# Nanobody mutants against a bacterial DUF3037 domain-containing protein

Target, a bacterial DUF3037 domain-containing protein: MTYDYAVIRLVPRVDRGEFINVGVILSSSATGFLKTKIHVNEARVLAFDPKADLESMRATLNAIPLICEGGNLAGDLGKLPLRERFHWLTAPRSSSVQTSPVHSGRCRDLQLALDDVFAKMVL

Starting nanobody, numbered sequentially: QVQLQESGGGLVQAGGSLRLSCAASGSISSLDIMGWYRQAPGKLRELVAAITKRGLTLYADSVKGRFTISRDNAKNTVYLQMNSLKAEDTAVYYCNAFRFSGRRIYNYWGQGTQVTVSS

The predicted pose of the binder on its target:
């Protein structure tokens, strides 16, 4: 199976562009797979930037799994097909929650691929 | 501008129940996700529960089976039914909401309501 993924990044100072990896979003439109795994080491984030708005960053991160589900959201975002929601999640932004560029891979099990990329890139 | 107003906090004995409410007001065409966070003294604010406009829910593991989030879209109000309360549930509970518009993410917080669970 072919999949796409991006790494979720916290960017406490958007103007500086420095970041910490905190998650992965992985998608396979052919199978209807769009899921995320997230882990935030709060002490590391605060050591990196003591002024980080962790409450709003964490709230934004917690919205990502719900956006992955899609059809249960309201408005135009909730109506988008899975591929378009992935593109929305991974679009370039000037915000404290961003992603890496999209990368592709092949696997036999999409959940295992998500777990492997997450362990490698975040843990 | 969106304002979130929590209510329903208070003092309750362990094993008891409380129901929190959060009403949204202001220029609110759509709130895509509403939810509850809590903060105990000396700790970071943590997720309790979130709900989408169409009813998909997300719960923290520590509250699954005890807490139920629900939403009345006509009233722009989210509720948290808290059953089987424990001392560790003592915290300030904050309402949270998101609106998504294009690539913009709008995030709103309430002022918080105190929940105290006595032994």
């Amino acid at each position: 199976m072919t999949y796409d993924y991006a790494v979720i990044r916290l960017v406490p100072r958007v103007d500086r562009g420095e970041f910490i990896n905190v998650g992965v979003i992985l998608s396979s439109s052919a199978t209807g797979f769009l899921k995320t795994k997230i882990h935030v080491n709060e002490a590391r984030v605060l050591a990196f930037d003591p002024k980080a708005d962790l409450e709003s960053m964490r709230a934004t991160l917690n919205a990502i799994p719900l956006i992955c589900e899609g059809g249960n959201l309201a408005g135009d975002l909730g109506k988008l097909p899975l591929r378009e929601r992935f593109h929305w999640l991974t679009a370039p932004r000037s915000s404290s929650v961003q992603t890496s560029p999209v990368h592709s891979g092949r696997c036999r099990d999409l959940q295992l691929a998500l777990d492997d990329v997450f362990a490698k890139m975040v843990l | 501008q969106v304002q979130l107003q929590e209510s329903g906090g208070g003092l309750v004995q362990a094993g008891g129940s409380l129901r929190l409410s959060c009403a949204a007001s202001g220029s609110i065409s759509s709130l895509d996700i509403m939810g509850w966070y809590r903060q105990a003294p000396g700790k970071l604010r943590e997720l309790v529960a979130a709900i989408t406009k169409r009813g998909l829910t997300l719960y923290a593991d520590s509250v699954k089976g005890r807490f139920t989030i629900s939403r009345d879209n006509a009233k722009n109000t989210v509720y948290l039914q808290m059953n089987s309360l424990k001392a560790e549930d003592t915290a300030v509970y904050y309402c949270n909401a998101f609106r998504f518009s294009g690539r913009r993410i709008y995030n709103y917080w309430g002022q918080g309501t105190q929940v105290t669970v006595s032994s």

The structures and binding effects described here may be plausible, but all were computed and none measured.

## The CDR loops and the target's helix and adjoining loop

The first mutant, Asp32→Asn + Thr52→Ser + Lys53→Ser, was predicted to bind far more weakly than the starting nanobody. In CDR2, Thr52 had rested against target Leu66 and Leu73 and hydrogen-bonded to the backbone of target Asn72, while Lys53 had touched target Ala74. Asp32 in CDR1 had only grazed the target. The mutant could not be placed reliably, so the cause remained unclear.

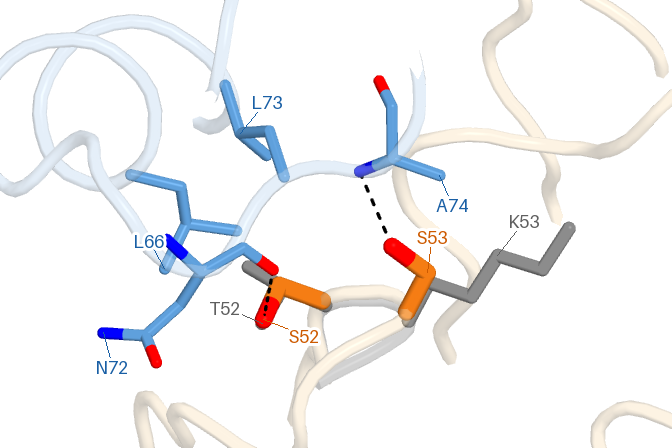
Thr52→Ser + Lys53→Ser near target Leu66, Asn72, Leu73 and Ala74, with old side chains gray, new ones orange and target residues blue. In every panel, a dashed line is a polar contact in that particular model; the text follows the consensus of the predictions, so the two can differ.

With Asp32→Glu + Asn107→Gln, predicted affinity increased greatly, and this mutant became the current lead. In CDR3, Asn107 had hydrogen-bonded to target Ser56. Gln107 lay against that serine, bonded to its backbone and also reached target Thr60. Glu32 still only skimmed the target, so the longer amide at 107 seemed the likelier contributor, although neither mutation was tested alone.

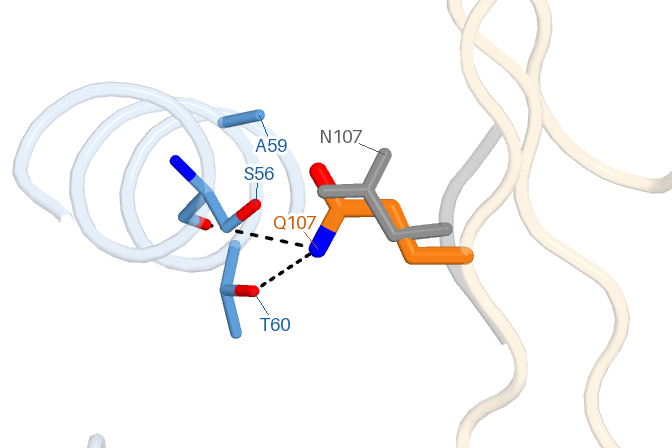
Asn107→Gln beside target Ser56, Ala59 and Thr60.

Arg54→Gly + Phe98→Ser scored above the current lead and replaced it. Gly54 in CDR2 gave up the arginine's packing against target Asn72, and Ser98 in CDR3 lost the ring's contacts with target Ala59, Thr60 and Ala63. These losses did not explain the gain. CDR2 may have settled differently, since Thr52 now bonded to the backbone of target Leu73 and touched target Ala74.

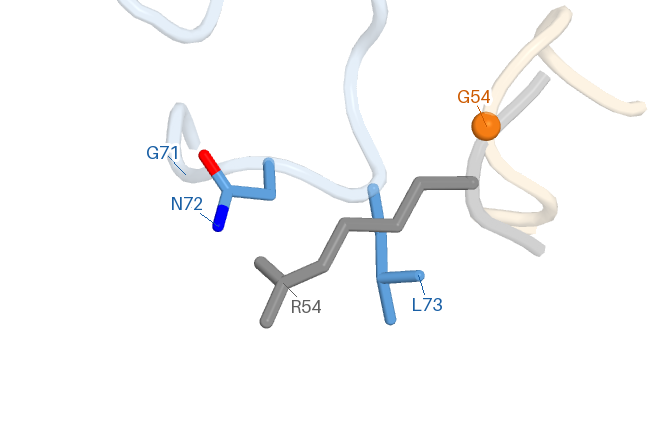
Arg54→Gly next to target Gly71, Asn72 and Leu73.

## Around the target's Leu66–Asp76 stretch

Thr52→His + Thr57→Asp was predicted to weaken binding and was not kept. His52 met target Ala74 and Gly75, bonding to the latter's backbone, but lost the threonine's contacts with target Leu66 and Leu73. The ring may have been too large to sit where threonine had. Binder position 57 hardly touched target Leu66 with either side chain.

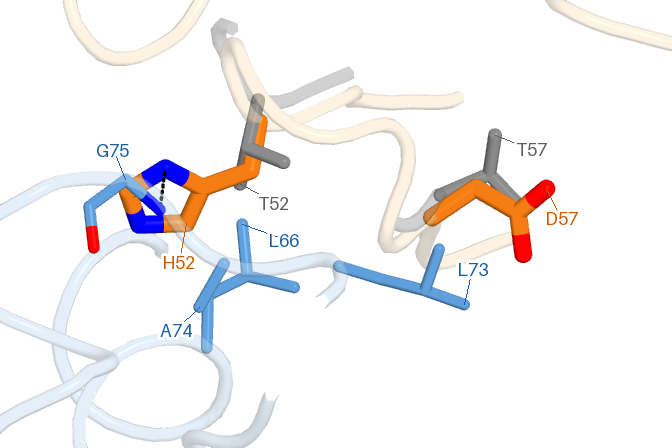
Thr52→His + Thr57→Asp with target Leu66, Leu73, Ala74 and Gly75.

Lys53→Ser + Leu56→Arg + Ser98→Phe left predicted affinity about unchanged, and the current lead stayed. Ser53 gained a hydrogen bond to the backbone of target Ala74, and Phe98 again covered target Ala59 and Thr60. Arg56 formed a salt bridge with target Glu69 but gave up the leucine's packing against target Leu66, Leu73 and Ala74, along with its backbone bond to Leu73. Gains and losses may have cancelled.

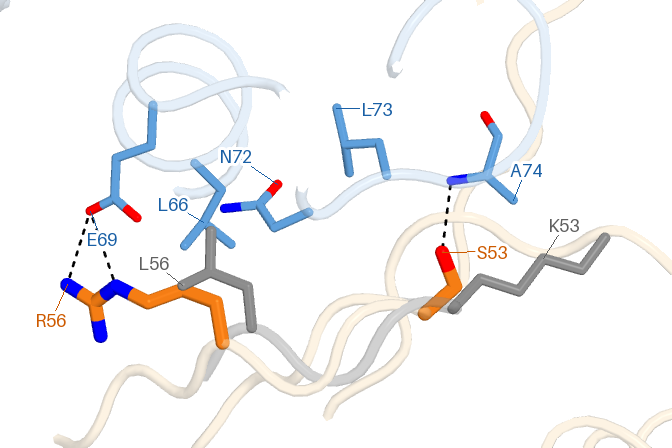
Leu56→Arg + Lys53→Ser among target Leu66, Glu69, Asn72 and Ala74.

Predicted affinity decreased sharply with Gly54→Arg + Leu56→Gly + Gln107→Asn. Glycine removed the hydrophobic contacts of Leu56, and the binder's Thr52 also left target Leu66. Arg54 leaned on target Asn72 and Gly75, and Lys53 paired with target Asp76, without making up the difference. Because Asn107 still bonded to target Thr60, the lost CDR2 packing seemed the more plausible cause.

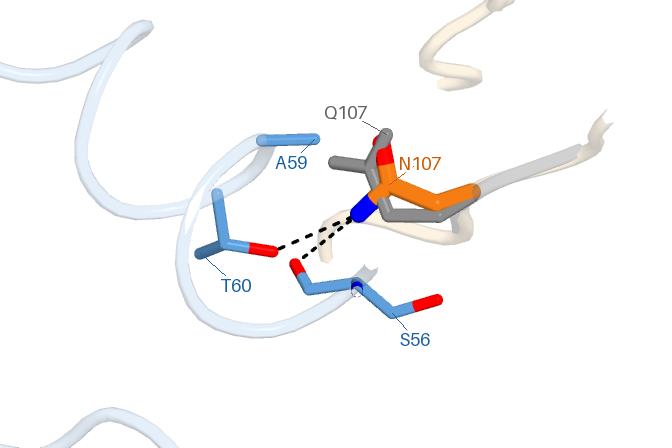
Gln107→Asn beside target Ser56, Ala59 and Thr60.

Thr52→Ser + Gly54→Arg scored far below the current lead. Ser52 held none of the threonine's contacts steadily, Arg54 only brushed target Gly71 and Asn72, and Leu56 lost its backbone bond to target Leu73. Serine keeps threonine's hydroxyl but lacks its methyl group, which may have helped seat CDR2 against this nonpolar patch.

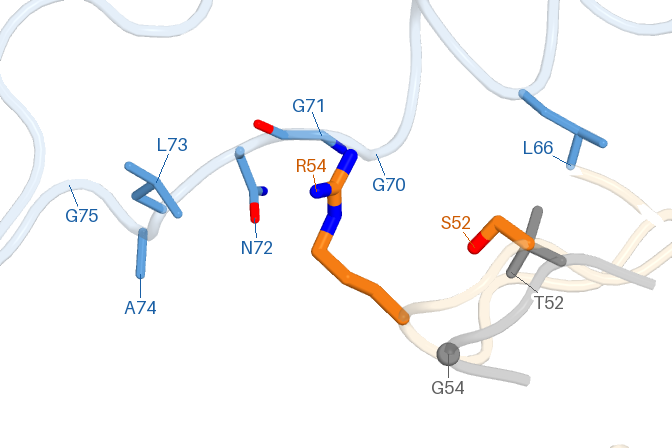
Gly54→Arg + Thr52→Ser near target Leu66 and Gly70 through Gly75.

The mutant Thr52→Ala + Leu56→Asp was predicted to bind much more weakly. Ala52 touched only target Leu73, while Asp56 lay against target Asn72 and Leu73. Both positions lost their contact with target Leu66 and their hydrogen bonds to the target backbone. A carboxylate was probably also ill suited to a site bordered by leucines and target Glu69.

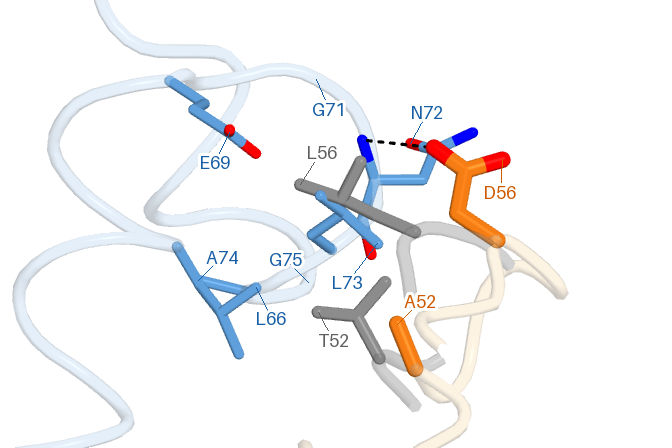
Leu56→Asp + Thr52→Ala with target Leu66, Glu69, Asn72 and Leu73.

Glu32→Asp + Gly54→Arg was predicted to weaken binding greatly. Glu32 had reached target Asp76 and bonded to its backbone despite their like charges, whereas the shorter Asp32 scarcely met target Ala74. Arg54 bonded to the backbone of target Gly71 and Asn72, but Thr52 and Leu56 lost their bonds to target Leu73. The shorter reach of CDR1, the shift in CDR2 or both could have been responsible.

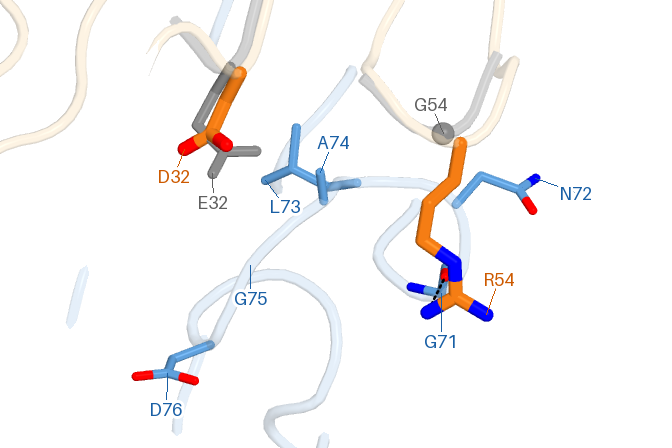
Gly54→Arg + Glu32→Asp along target Gly71 through Asp76.

For Glu32→Ser + Gly54→Ser, predicted affinity decreased steeply. No dependable model of the complex emerged, so the new contacts were unknown. Ser32 was probably too short to reach target Asp76 as glutamate had, but its effect could not be separated from that of replacing the loosely contacting Gly54.

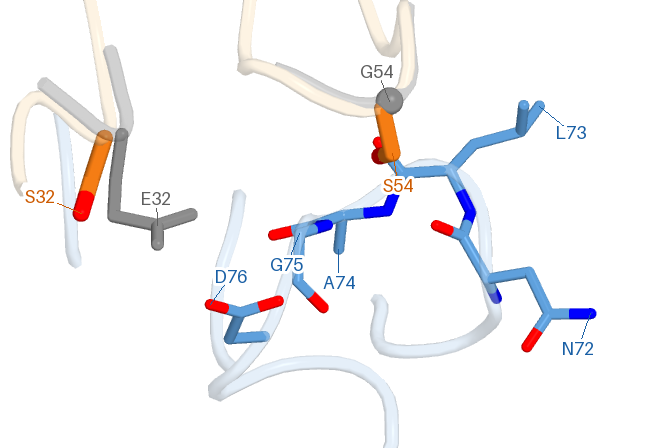
Glu32→Ser + Gly54→Ser laid onto the earlier design's pose, with target Asn72 through Asp76.

Thr52→Val + Asn96→Phe + Gln107→Met scored far below the current lead and yielded no trustworthy binding geometry. Valine lacks the hydroxyl of Thr52, which had bonded to the target backbone, and methionine lacks the amide of Gln107, which had bonded to target Thr60. Phe96 added bulk in CDR3 where asparagine had just grazed target Ala59. Any of these changes might have mattered.

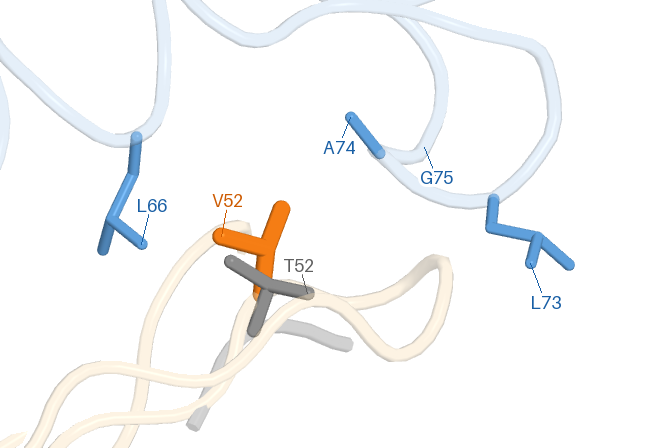
Thr52→Val near target Leu66, Leu73, Ala74 and Gly75.

The mutant Lys53→Ser + Gly54→Met + Leu56→Arg was predicted to bind more tightly and became the current lead. Ser53 bonded to the backbone of target Ala74, and Arg56 traded leucine's hydrophobic packing for a salt bridge with target Glu69. Where glycine had made little contact, Met54 lay across target Asn72, Leu73 and Ala74 and paired backbone to backbone with Asn72. The binder's Glu32 now bonded to the backbone of target Ala74 and Gly75, away from the charge of target Asp76. Ser53 and Arg56 had brought no gain alongside Phe98, which suggested that their value depended on the accompanying residues.

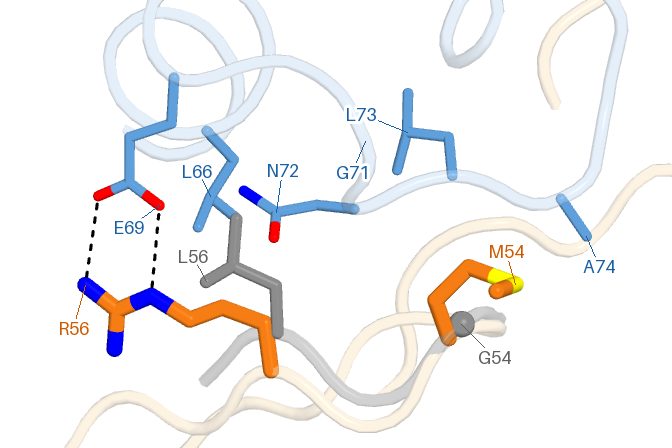
Leu56→Arg + Gly54→Met among target Glu69, Asn72, Leu73 and Ala74.

With Glu32→Asp + Met54→Arg, predicted affinity decreased. Asp32 lost the hydrogen bonds to target Ala74 and Gly75, apparently for lack of reach. Arg54 covered the same target residues as methionine but dropped the backbone pairing with target Asn72. Farther away, the binder's Phe100 shifted off target Trp88 and touched target Ala63.

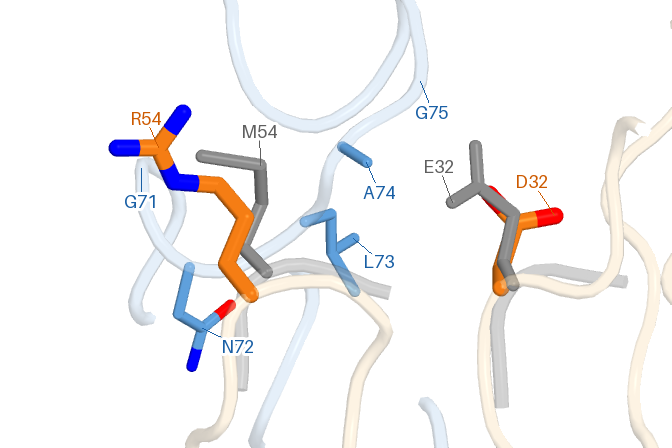
Met54→Arg + Glu32→Asp along target Gly71 through Gly75.

## The CDR3 tip and the CDR2 flank

Arg103→Ile + Arg104→His scored about level with the current lead and was not adopted. Ile103 preserved the contact with target Ala91 and the hydrogen bond to target Arg93, and also leaned on Arg93. That bond used the binder's backbone, which may explain why a very different side chain was tolerated. Binder position 104 remained at the fringe, near target Trp88.

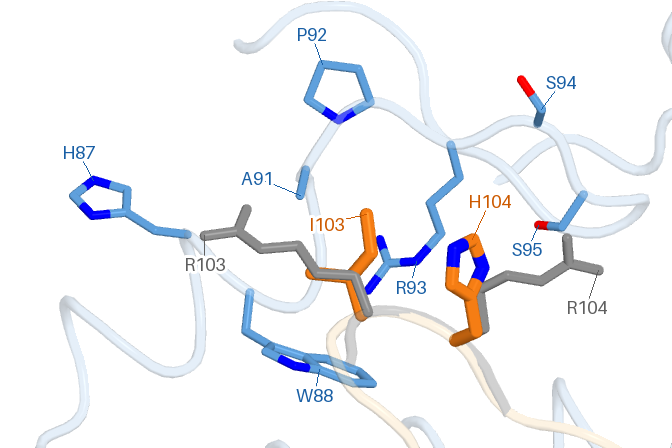
Arg103→Ile + Arg104→His near target Trp88, Ala91 and Arg93.

Leu58→Ser + Arg103→Ile was predicted to weaken binding severely. The complex could not be modelled with confidence. In the current lead, Leu58 of CDR2 rested on target Leu66. Since Ile103 had been tolerated in the previous mutant, replacing this leucine with a small polar residue was the likelier cause.

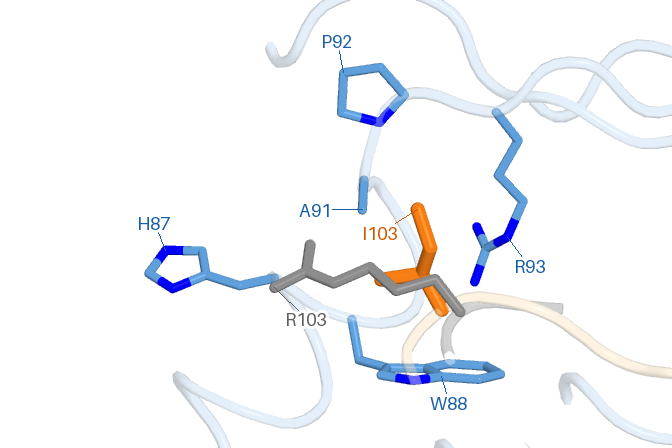
Arg103→Ile with target His87, Trp88, Ala91, Pro92 and Arg93.

The mutant Glu32→Asp + Met54→Arg + Arg56→Ile was predicted to bind far more weakly than the current lead. Asp32 and Arg54 again lost the hydrogen bonds to the target loop. Ile56 touched target Glu69, Asn72 and Leu73 but could not form the salt bridge. The first two mutations had cost less without it, suggesting that the charge pair mattered in this background.

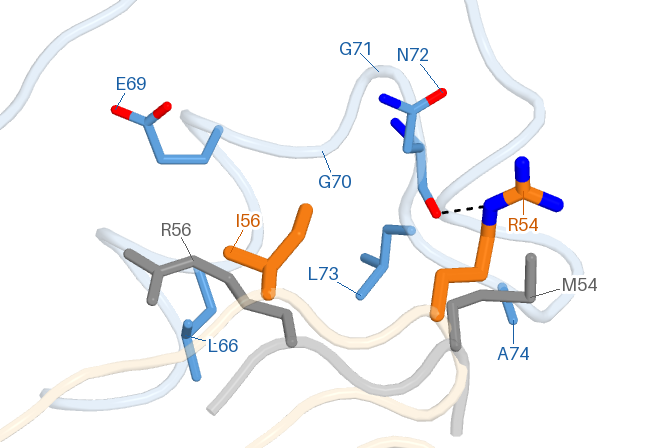
Met54→Arg + Arg56→Ile near target Glu69, Asn72, Leu73 and Ala74.

## The whole interface

The best design carried Asp32→Glu + Lys53→Ser + Arg54→Met + Leu56→Arg + Phe98→Ser + Asn107→Gln. It was predicted to bind far more tightly than the starting nanobody, with a confidently modelled interface.

Final sequence: QVQLQESGGGLVQAGGSLRLSCAASGSISSLEIMGWYRQAPGKLRELVAAITSMGRTLYADSVKGRFTISRDNAKNTVYLQMNSLKAEDTAVYYCNASRFSGRRIYQYWGQGTQVTVSS

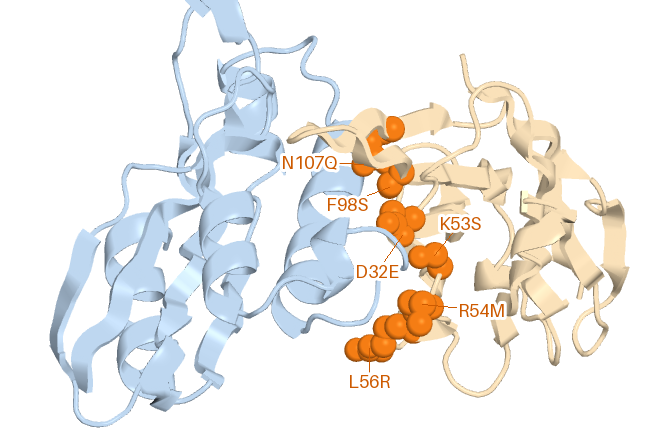
The final complex, with the target pale blue, the binder pale orange and side chains that differ from the start as orange spheres.

The predictions favored a binder that covered target Leu66 and Leu73 while hydrogen-bonding to the backbone of the target's Asn72–Gly75 loop. On the binder, this meant threonine at 52, hydrophobic Leu58 and the reach of glutamate at 32, best combined with small polar Ser53, flexible nonpolar Met54 and a positive Arg56 facing target Glu69. Along the target's Ser56–Thr60 helix, they favored designs with the longer amide of glutamine at binder position 107. The binder's Ile33, Tyr37, Phe100, Ile105 and Trp109 supplied further hydrophobic and aromatic contacts but were never varied, while positions 103 and 104 appeared tolerant.

The predictions disfavored mutants that replaced Thr52, shortened Glu32, put glycine or aspartate at 56, placed serine at 58 or restored arginine at 54. All were tested in combinations, so the preferences at single positions remained inferences.